Side-chain swaps in a minibinder against Brucella abortus FtcR

The target was FtcR, a flagellar transcriptional regulator from Brucella abortus. The site lay mainly along a helix near its amino terminus, where hydrophobic side chains and a glycine were flanked by charged residues, and it extended onto neighbouring loops. Nothing was measured in the laboratory: every structure and outcome was a computational prediction.

The target sequence was: MIVVVDDRDMVTEGYSSWFGREGITTTGFTPTDFDEWVESVPEQDIMAIEAFLIGECADQHRLPARIRERCKAPVIAVNDRPSLEHTLELFQSGVDDVVRKPVHVREILARINAIRRRAGASATSGADGTQLGPIRVFSDGRDPQINGIDFPLPRRERRILEYLIANRGRRLNKVQIFSAIYGIFDSEVEENVVESHISKLRKKLRGQLGFDPIDSKRFLGYCINIE

The starting minibinder, 63 residues long, was: MAAYRRFALRYIDEDTLRILERVFYRVLRRYQRENGGHHLTQEEEEAIIVQTLSDLGAIPPAQ

The two are predicted to dock like this:
């Protein structure tokens, strides 16, 4: 989930629709509402945030420090024509990147993923990712690999696969998977959407592996295991 | 087709533009209701849409 900070409802709602086409849920705040929220949000909720996107506003340079007090998620400023002085001020305040308009949300996502990969590589000795038999998944947003070959997945399917592998040998019901993938801010999304994503994931895995590694028990959930 | 749409389609696909236009008109209608039903001309609405596409970074800003 991405948090968008901008004074303008048309901008925050526009980003919600635009990122939504890429399968990304967003939550929009004005800078004032954001200040109250970021100080009070529970730890588990702020840890579920993948990045912060801050638009041009008064005191834009103060927002990154407020975010950094709570989490390490990427912070990206989106500016029309920032002066050199303002750009330096933003980086000094702790943004990871300053992006000039025009910019497509796919580029923003690529920049988020690049920042997260660097942070993941620096934070863990497991830069090789997590292996389950022929399947390798990564914590930094890269596509999985099967037998060393890139296995491209839509974001939701990739996150489900990562979650199943992290809990390999455990049976996870759709509520657990939903909570891990969508978080509490996605209250309008129904849990049955998880079944659709898993069905697509299983079909793709079966096509690439020659077998389905995901065991499904009706009403009991899903387990990934390769033995 | 409105001239701004031809320009915008150089930067985003038609399905994306339609989804953005739909949400922009929804927000505009909400604003009009909350402000006593203030009526905008089509030209005024299109100017706001163009400005919002620019503010979003979907198209380049006006020169």
């Amino acid at each position: 989930m991405i948090v968008v900070v901008d004074d303008r409802d048309m901008v925050t709602e526009g980003y919600s629709s635009w990122f939504g086409r890429e399968g990304i849920t967003t939550t929009g705040f004005t800078p004032t509402d954001f200040d109250e929220w970021v100080e009070s949000v529970p730890e588990q909720d702020i840890m579920a945030i993948e990045a912060f996107l801050i638009g041009e506003c008064a005191d834009q340079h103060r927002l990154p420090a407020r975010i950094r007090e709570r989490c390490k998620a990427p912070v990206i400023a989106v500016n029309d024509r920032p002066s050199l002085e303002h750009t330096l001020e933003l980086f000094q305040s702790g943004v990871d990147d300053v992006v000039r308009k025009p910019v497509h949300v796919r580029e923003i996502l690529a920049r988020i993923n690049a920042i997260r990969r660097r942070a993941g590589a620096s934070a863990t000795s497991g830069a090789d990712g997590t292996q389950l038999g022929p399947i390798r998944v990564f914590s930094d947003g890269r596509d999985p690999q099967i037998n060393g070959i890139d296995f491209p997945l839509p974001r939701r399917e990739r996150r489900i696969l990562e979650y199943l592998i992290a809990n390999r040998g455990r049976r996870l019901n759709k509520v657990q998977i939903f909570s891990a993938i969508y978080g509490i801010f996605d209250s309008e999304v129904e849990e049955n959407v998880v079944e659709s994503h898993i069905s697509k994931l299983r079909k793709k895995l079966r096509g690439q592996l020659g077998f389905d590694p995901i065991d499904s028990k009706r009403f009991l959930g899903y387990c990934i295991n390769i033995e | 087709m409105a001239a701004y749409r031809r320009f915008a389609l150089r930067y985003i696909d038609e399905d994306t533009l339609r989804i953005l236009e739909r949400v922009f008109y929804r927000v505009l209608r909400r604003y009009q209701r909350e402000n006593g039903g203030h009526h905008l001309t089509q030209e005024e609405e299109e100017a706001i849409i163009v400005q919002t596409l620019s503010d979003l970074g979907a198209i380049p800003p006006a020169q």

At the outset, the binder's second helix ran along the target helix, with Phe24, Val27 and Leu28 gathered around target Met10. Binder Arg26 formed a salt bridge with target Glu13, and binder Arg30 paired with both Asp9 and Glu13. From the binder's third helix, Ile48 and Thr52 also met Met10, Asp55 paired with target Arg8, and Leu56 lay among target Val11, Gly14, Tyr15 and Trp18. Each trial made swaps in the best design so far, called the template, and was compared with it.

The first trial introduced Val23Tyr and Ile59Val, and predicted affinity for the target worsened greatly. Binder Val23, in the second helix, had rested against target Glu13, while Ile59, in the binder's tail, had only grazed target Pro102. The variant could not be placed reliably on the target, so its new contacts were unknown. A tyrosine ring may have been too bulky for the space between the helices, but the two swaps were not separated. Neither was kept.

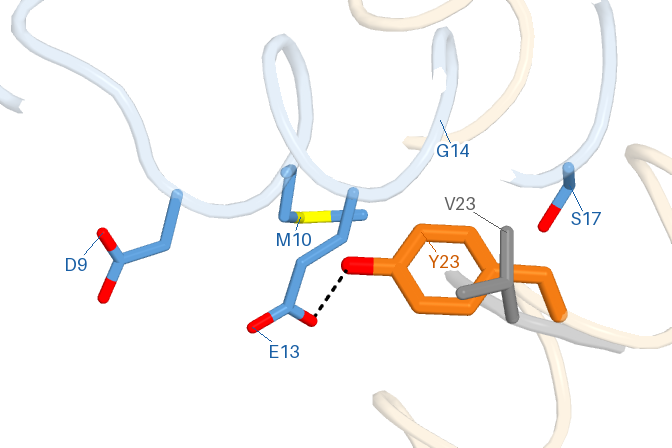
Val23Tyr is shown with target Asp9, Met10, Glu13, Gly14 and Ser17, with the old side chain in gray, the new one in orange and target residues in blue. Throughout, dashed lines are the polar contacts of just the one model drawn; the description keeps to bonds found in a majority of the models.

The Leu56Lys and Pro60Tyr variant of the second trial was predicted to bind far less strongly. Binder Leu56 had occupied the hydrophobic patch beside target Trp18, and Pro60 in the tail had lain against target Pro102. Again, no dependable arrangement of the complex emerged. The cost of burying a charged lysine was a plausible cause, although the tyrosine could have contributed. The template was unchanged.

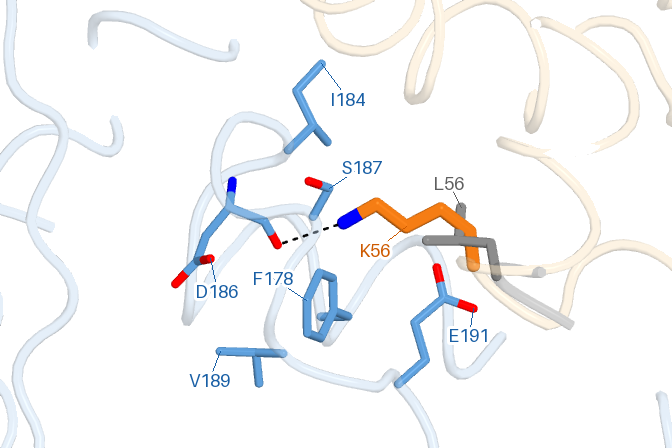
Leu56Lys is shown with the old binder laid onto the new pose, alongside target Phe178, Ile184, Asp186, Ser187, Val189 and Glu191.

When it came to Ile19Arg, in the third trial, modelled binding stayed about where it was. The isoleucine, in the binder's second helix, had touched target Ser17 and Arg21, whereas the arginine brought a like charge close to Arg21. Binder Asp15 meanwhile gained a salt bridge to Arg21, which may have offset the repulsion. The swap was not carried forward.

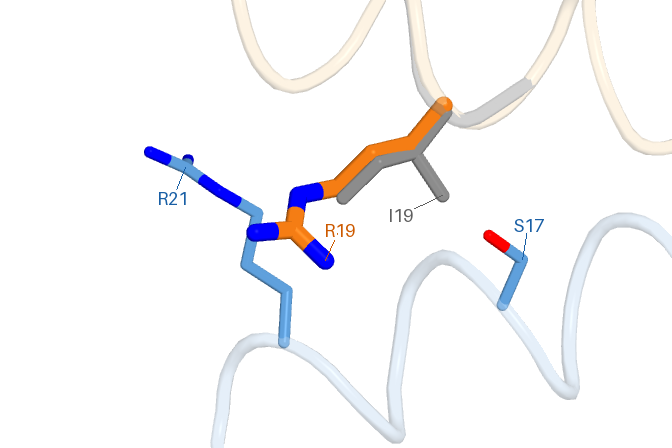
Ile19Arg is shown beside target Ser17 and Arg21.

Swapping in Ile48Val in the fourth trial left a binder predicted to be about equally good. One carbon shorter, this third-helix side chain now scarcely reached target Met10, against which the isoleucine had packed. That particular contact therefore seemed to contribute little. The template retained Ile48.

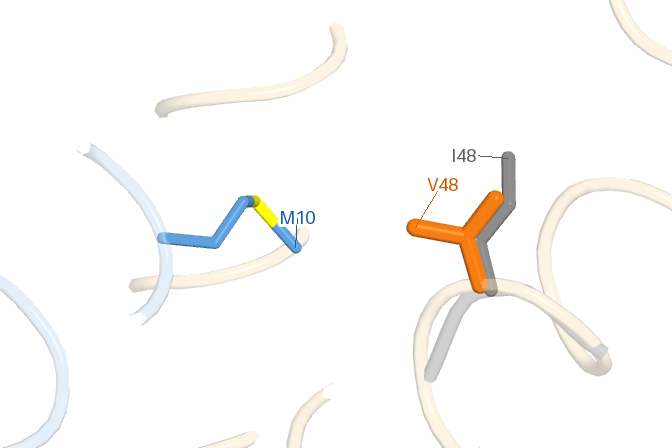
Ile48Val is shown beside target Met10.

For Phe24Val with Asp55Gln, the fifth trial, computed binding was lower. Binder Val24 still met target Met10, though with a smaller side chain. Binder Gln55 preserved the backbone hydrogen bond to target Lys101 but lost both the packing and the salt bridge with target Arg8. New contacts with target Val175, Phe185 and Ser187 evidently did not compensate. Losing the aromatic ring, the charge pair or both could have explained the decline, and the swaps were discarded.

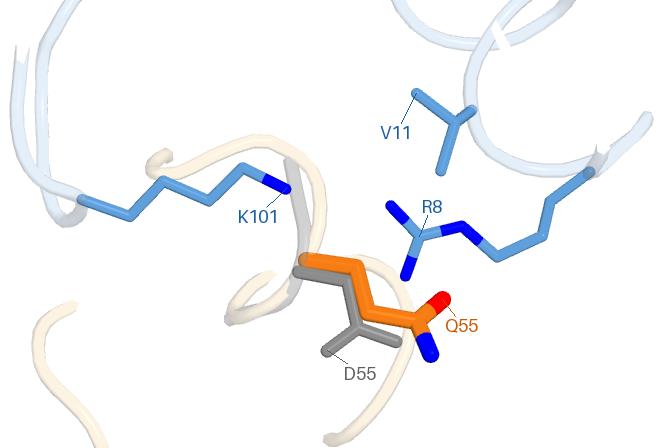
Asp55Gln is shown with target Arg8, Val11 and Lys101, with the old binder laid onto the new pose.

The sixth trial introduced Asp15Trp, and predicted affinity was roughly maintained. The aspartate, early in the binder's second helix, had made only glancing contact with target Arg21. Tryptophan packed against that arginine, as aromatic rings often do, but binder Thr16 lost its hydrogen bond to the same residue. One interaction appeared to have been traded for another, and the template stood.

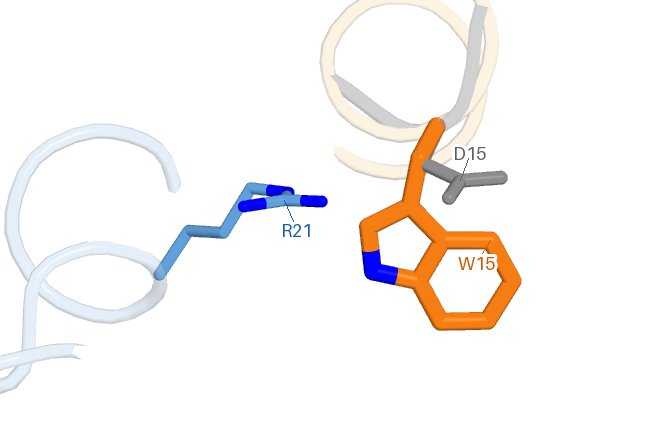
Asp15Trp is shown beside target Arg21, with the old binder superimposed on the new pose.

The Pro61Asn variant of the seventh trial was expected to bind about as strongly as the template. In the binder's tail, the proline had leaned on target Asp80, and the asparagine instead formed a hydrogen bond to that residue's backbone. This edge of the interface seemed to accept either kind of contact. The swap was not adopted.

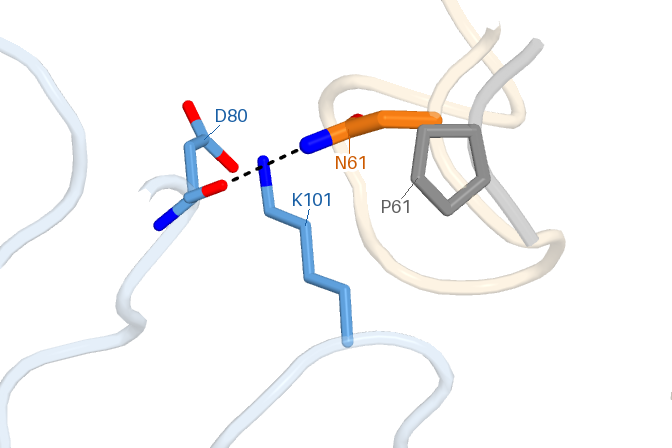
Pro61Asn is shown with target Asp80 and Lys101.

When it came to Phe24Leu and Leu56Val, in the eighth trial, modelled binding became much worse. Binder Leu24 remained against target Met10, and binder Val56 still touched target Val11, Tyr15 and Trp18 but no longer reached Gly14. The salt bridges from binder Arg26 and Arg30 to the target helix also disappeared. Glycine leaves a hollow on a helix surface, which the shorter valine may have failed to fill, though the swap at position 24 could also have altered how the helices sat together. Both were dropped.

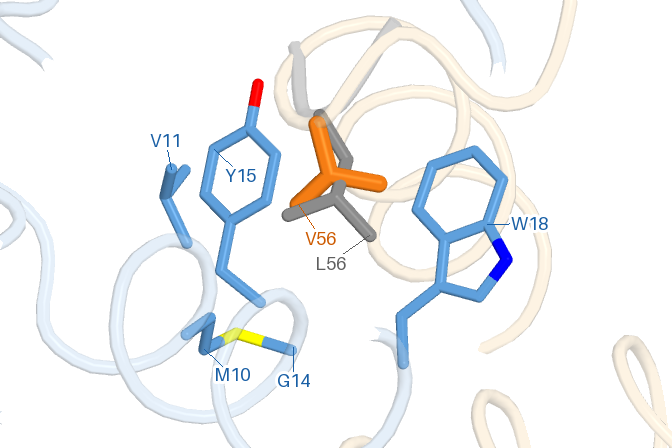
Leu56Val is shown among target Met10, Val11, Gly14, Tyr15 and Trp18.

Swapping in Val27Leu and Val50Ala in the ninth trial gave a stronger predicted binder. Like the valine before it, binder Leu27 touched target Met10 and Glu13, while position 50 in the third helix had no lasting target contact in either form. Binder Phe24 gained contact with target Gly14, although target Glu13 lost its contact with binder Val23 and its salt bridges to Arg26 and Arg30. The longer leucine may have fitted more snugly around Met10, but its effect was not isolated from that of the alanine. Both swaps entered the template.

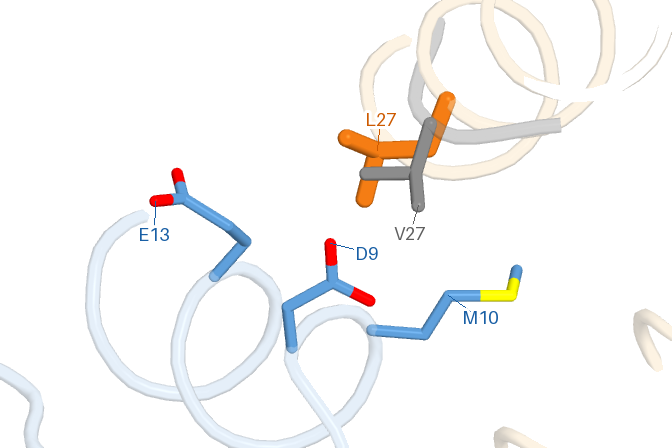
Val27Leu is shown with target Asp9, Met10 and Glu13.

For Ile19Ala with Tyr25Arg, the tenth trial, computed binding was higher than for the new template. Both positions lay in the binder's second helix. Ala19 only brushed target Ser17 and Arg21, where isoleucine had packed, and neither tyrosine nor arginine at position 25 engaged the target consistently. Binder Val23 regained its contact with target Glu13, but the contacts offered no clear explanation. Alanine and arginine both favor helices, so a steadier helix was one possibility. The pair was carried forward.

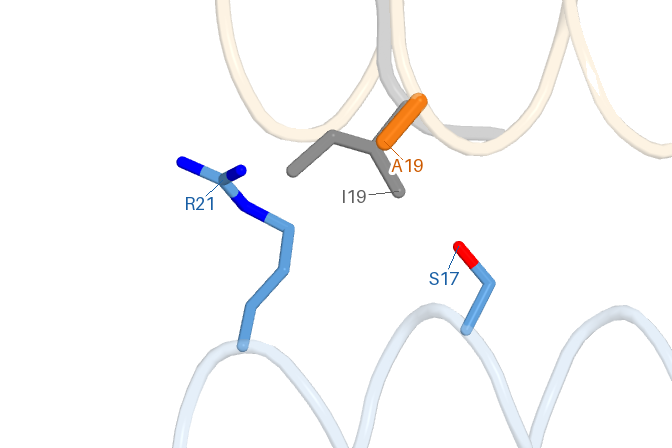
Ile19Ala is shown beside target Ser17 and Arg21.

The eleventh trial introduced Arg26Asn, and predicted affinity worsened sharply. Binder Arg26 made only marginal contact with target Glu13 in this template, yet its replacement left no trustworthy model of the complex. So light a contact did not account for so large a loss. Asparagine suits helices poorly, and the swap also removed a positive charge near the target's acidic residues, either of which might have mattered. Arg26 was retained.

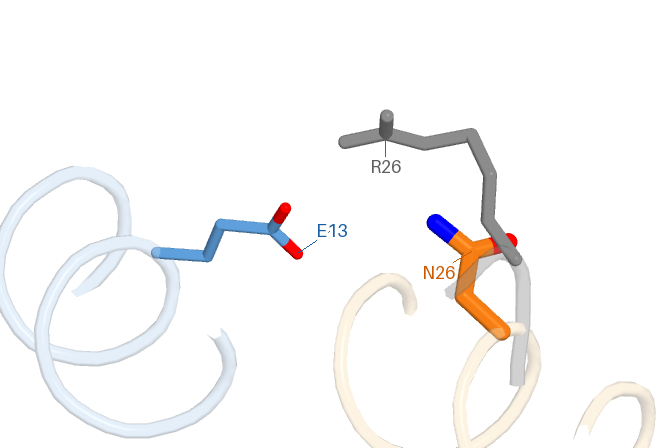
Arg26Asn is shown beside target Glu13.

The Asp15Glu variant of the twelfth trial was predicted to bind about as strongly as the template. The longer glutamate formed a salt bridge with target Arg21, which the aspartate had hardly reached, while binder Val23 and Ile48 lost their contacts with target Glu13 and Met10, respectively. As with tryptophan at this position, closer contact with Arg21 seemed to bring no net benefit. The swap was left out.

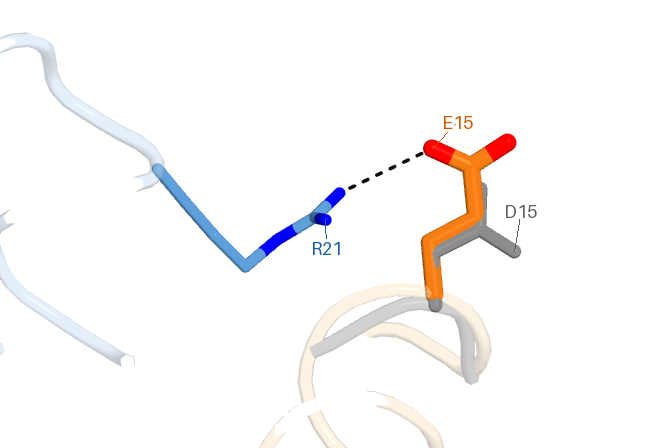
Asp15Glu is shown beside target Arg21.

When it came to Thr52Gly, in the thirteenth trial, modelled binding improved. The threonine, in the binder's third helix, had pressed against target Met10, which glycine only skimmed. Elsewhere, binder Arg26 recovered its salt bridge with target Glu13, and binder Leu27 and Pro61 gained contacts with target Asp9 and Asp80, respectively, although binder Phe24 lost touch with target Gly14. Glycine usually destabilizes a helix, but removing the branched side chain may have let the binder settle better around Met10. This variant became the template.

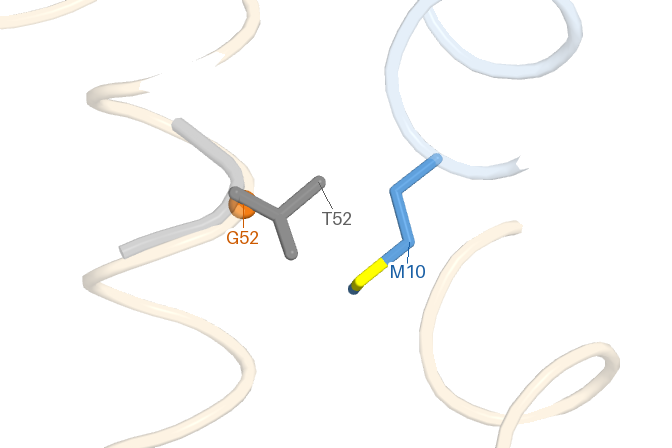
Thr52Gly is shown beside target Met10.

Swapping in Asp55Leu in the fourteenth trial left a slightly weaker predicted binder. Binder Leu55 kept the packing against target Arg8 and the backbone hydrogen bond to target Lys101, but could not form the salt bridge. The small loss suggested that the charge pair was helpful without being essential. The template kept its aspartate.

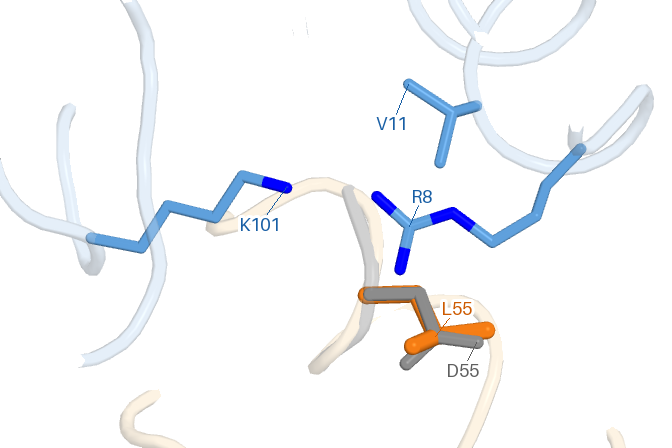
Asp55Leu is shown with target Arg8, Val11 and Lys101.

For Asp55Tyr with Leu56Asn, the fifteenth trial, computed binding was far lower. Binder Tyr55 spread across target Arg8, Met10 and Val11 but gave up the salt bridge. Binder Asn56 formed hydrogen bonds to the backbone of target Met10 and Tyr15 and still touched Gly14 and Trp18, yet it lost leucine's packing against Val11 and Tyr15. A polar amide was probably a poor match for this hydrophobic patch, although the tyrosine may have shared responsibility. Neither swap was kept.

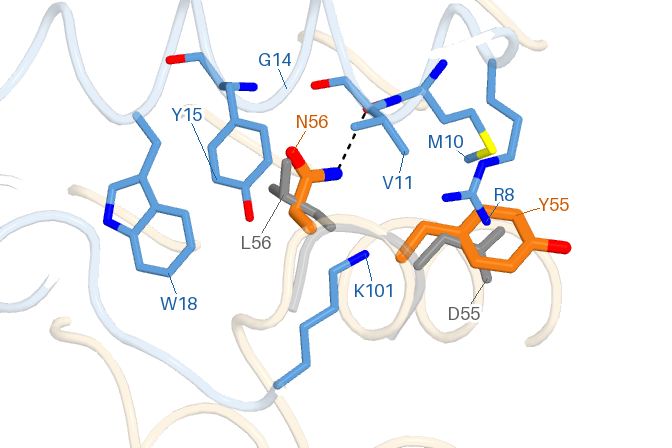
Leu56Asn and Asp55Tyr are shown with target Arg8, Met10, Val11, Gly14, Tyr15, Trp18 and Lys101.

The best design overall came from the thirteenth trial. It carried Ile19Ala, Tyr25Arg, Val27Leu, Val50Ala and Thr52Gly, had a confidently modelled interface, and was predicted to bind far better than the starting design.

Its sequence was: MAAYRRFALRYIDEDTLRALERVFRRLLRRYQRENGGHHLTQEEEEAIIAQGLSDLGAIPPAQ

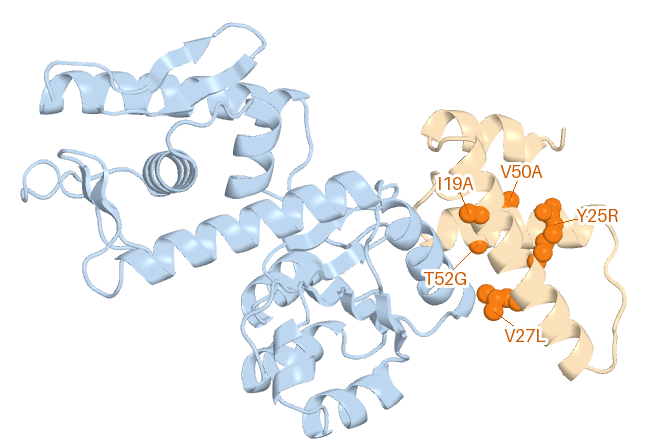
The whole final complex is shown with the target in pale blue, the binder in pale orange and the side chains that differ from the start as orange spheres.

Taken together, the predictions favored a binder that covered two hydrophobic parts of the target helix. Binder Leu56 filled the patch formed by target Val11, Gly14, Tyr15 and Trp18, while binder Phe24 and Leu27 lay around target Met10. Variants with a charged, polar or shorter residue at position 56, a smaller one at 24 or a tyrosine at 23 all fared worse, though each carried a second swap. More contact was not always preferred: glycine outperformed threonine at binder position 52, and alanines at 19 and 50 each belonged to a favorable pair.

Around this core, the predictions favored complementary charges, with binder Arg26 facing target Glu13 and binder Asp55 facing target Arg8. Asparagine at 26 was heavily penalized, and leucine at 55 only slightly. Binder Ile12, Thr16 and Ala58 against target Trp18, and the backbone hydrogen bond from binder Gly57 to target Val103, also formed part of the interface, but these positions were never varied. Binder positions 15, 48 and 61 tolerated the swaps tried without gaining from them. The favored binder thus kept leucine at 56 and large hydrophobic side chains at 24 and 27, left room beside target Met10, and avoided placing polar side chains in the central hydrophobic patch.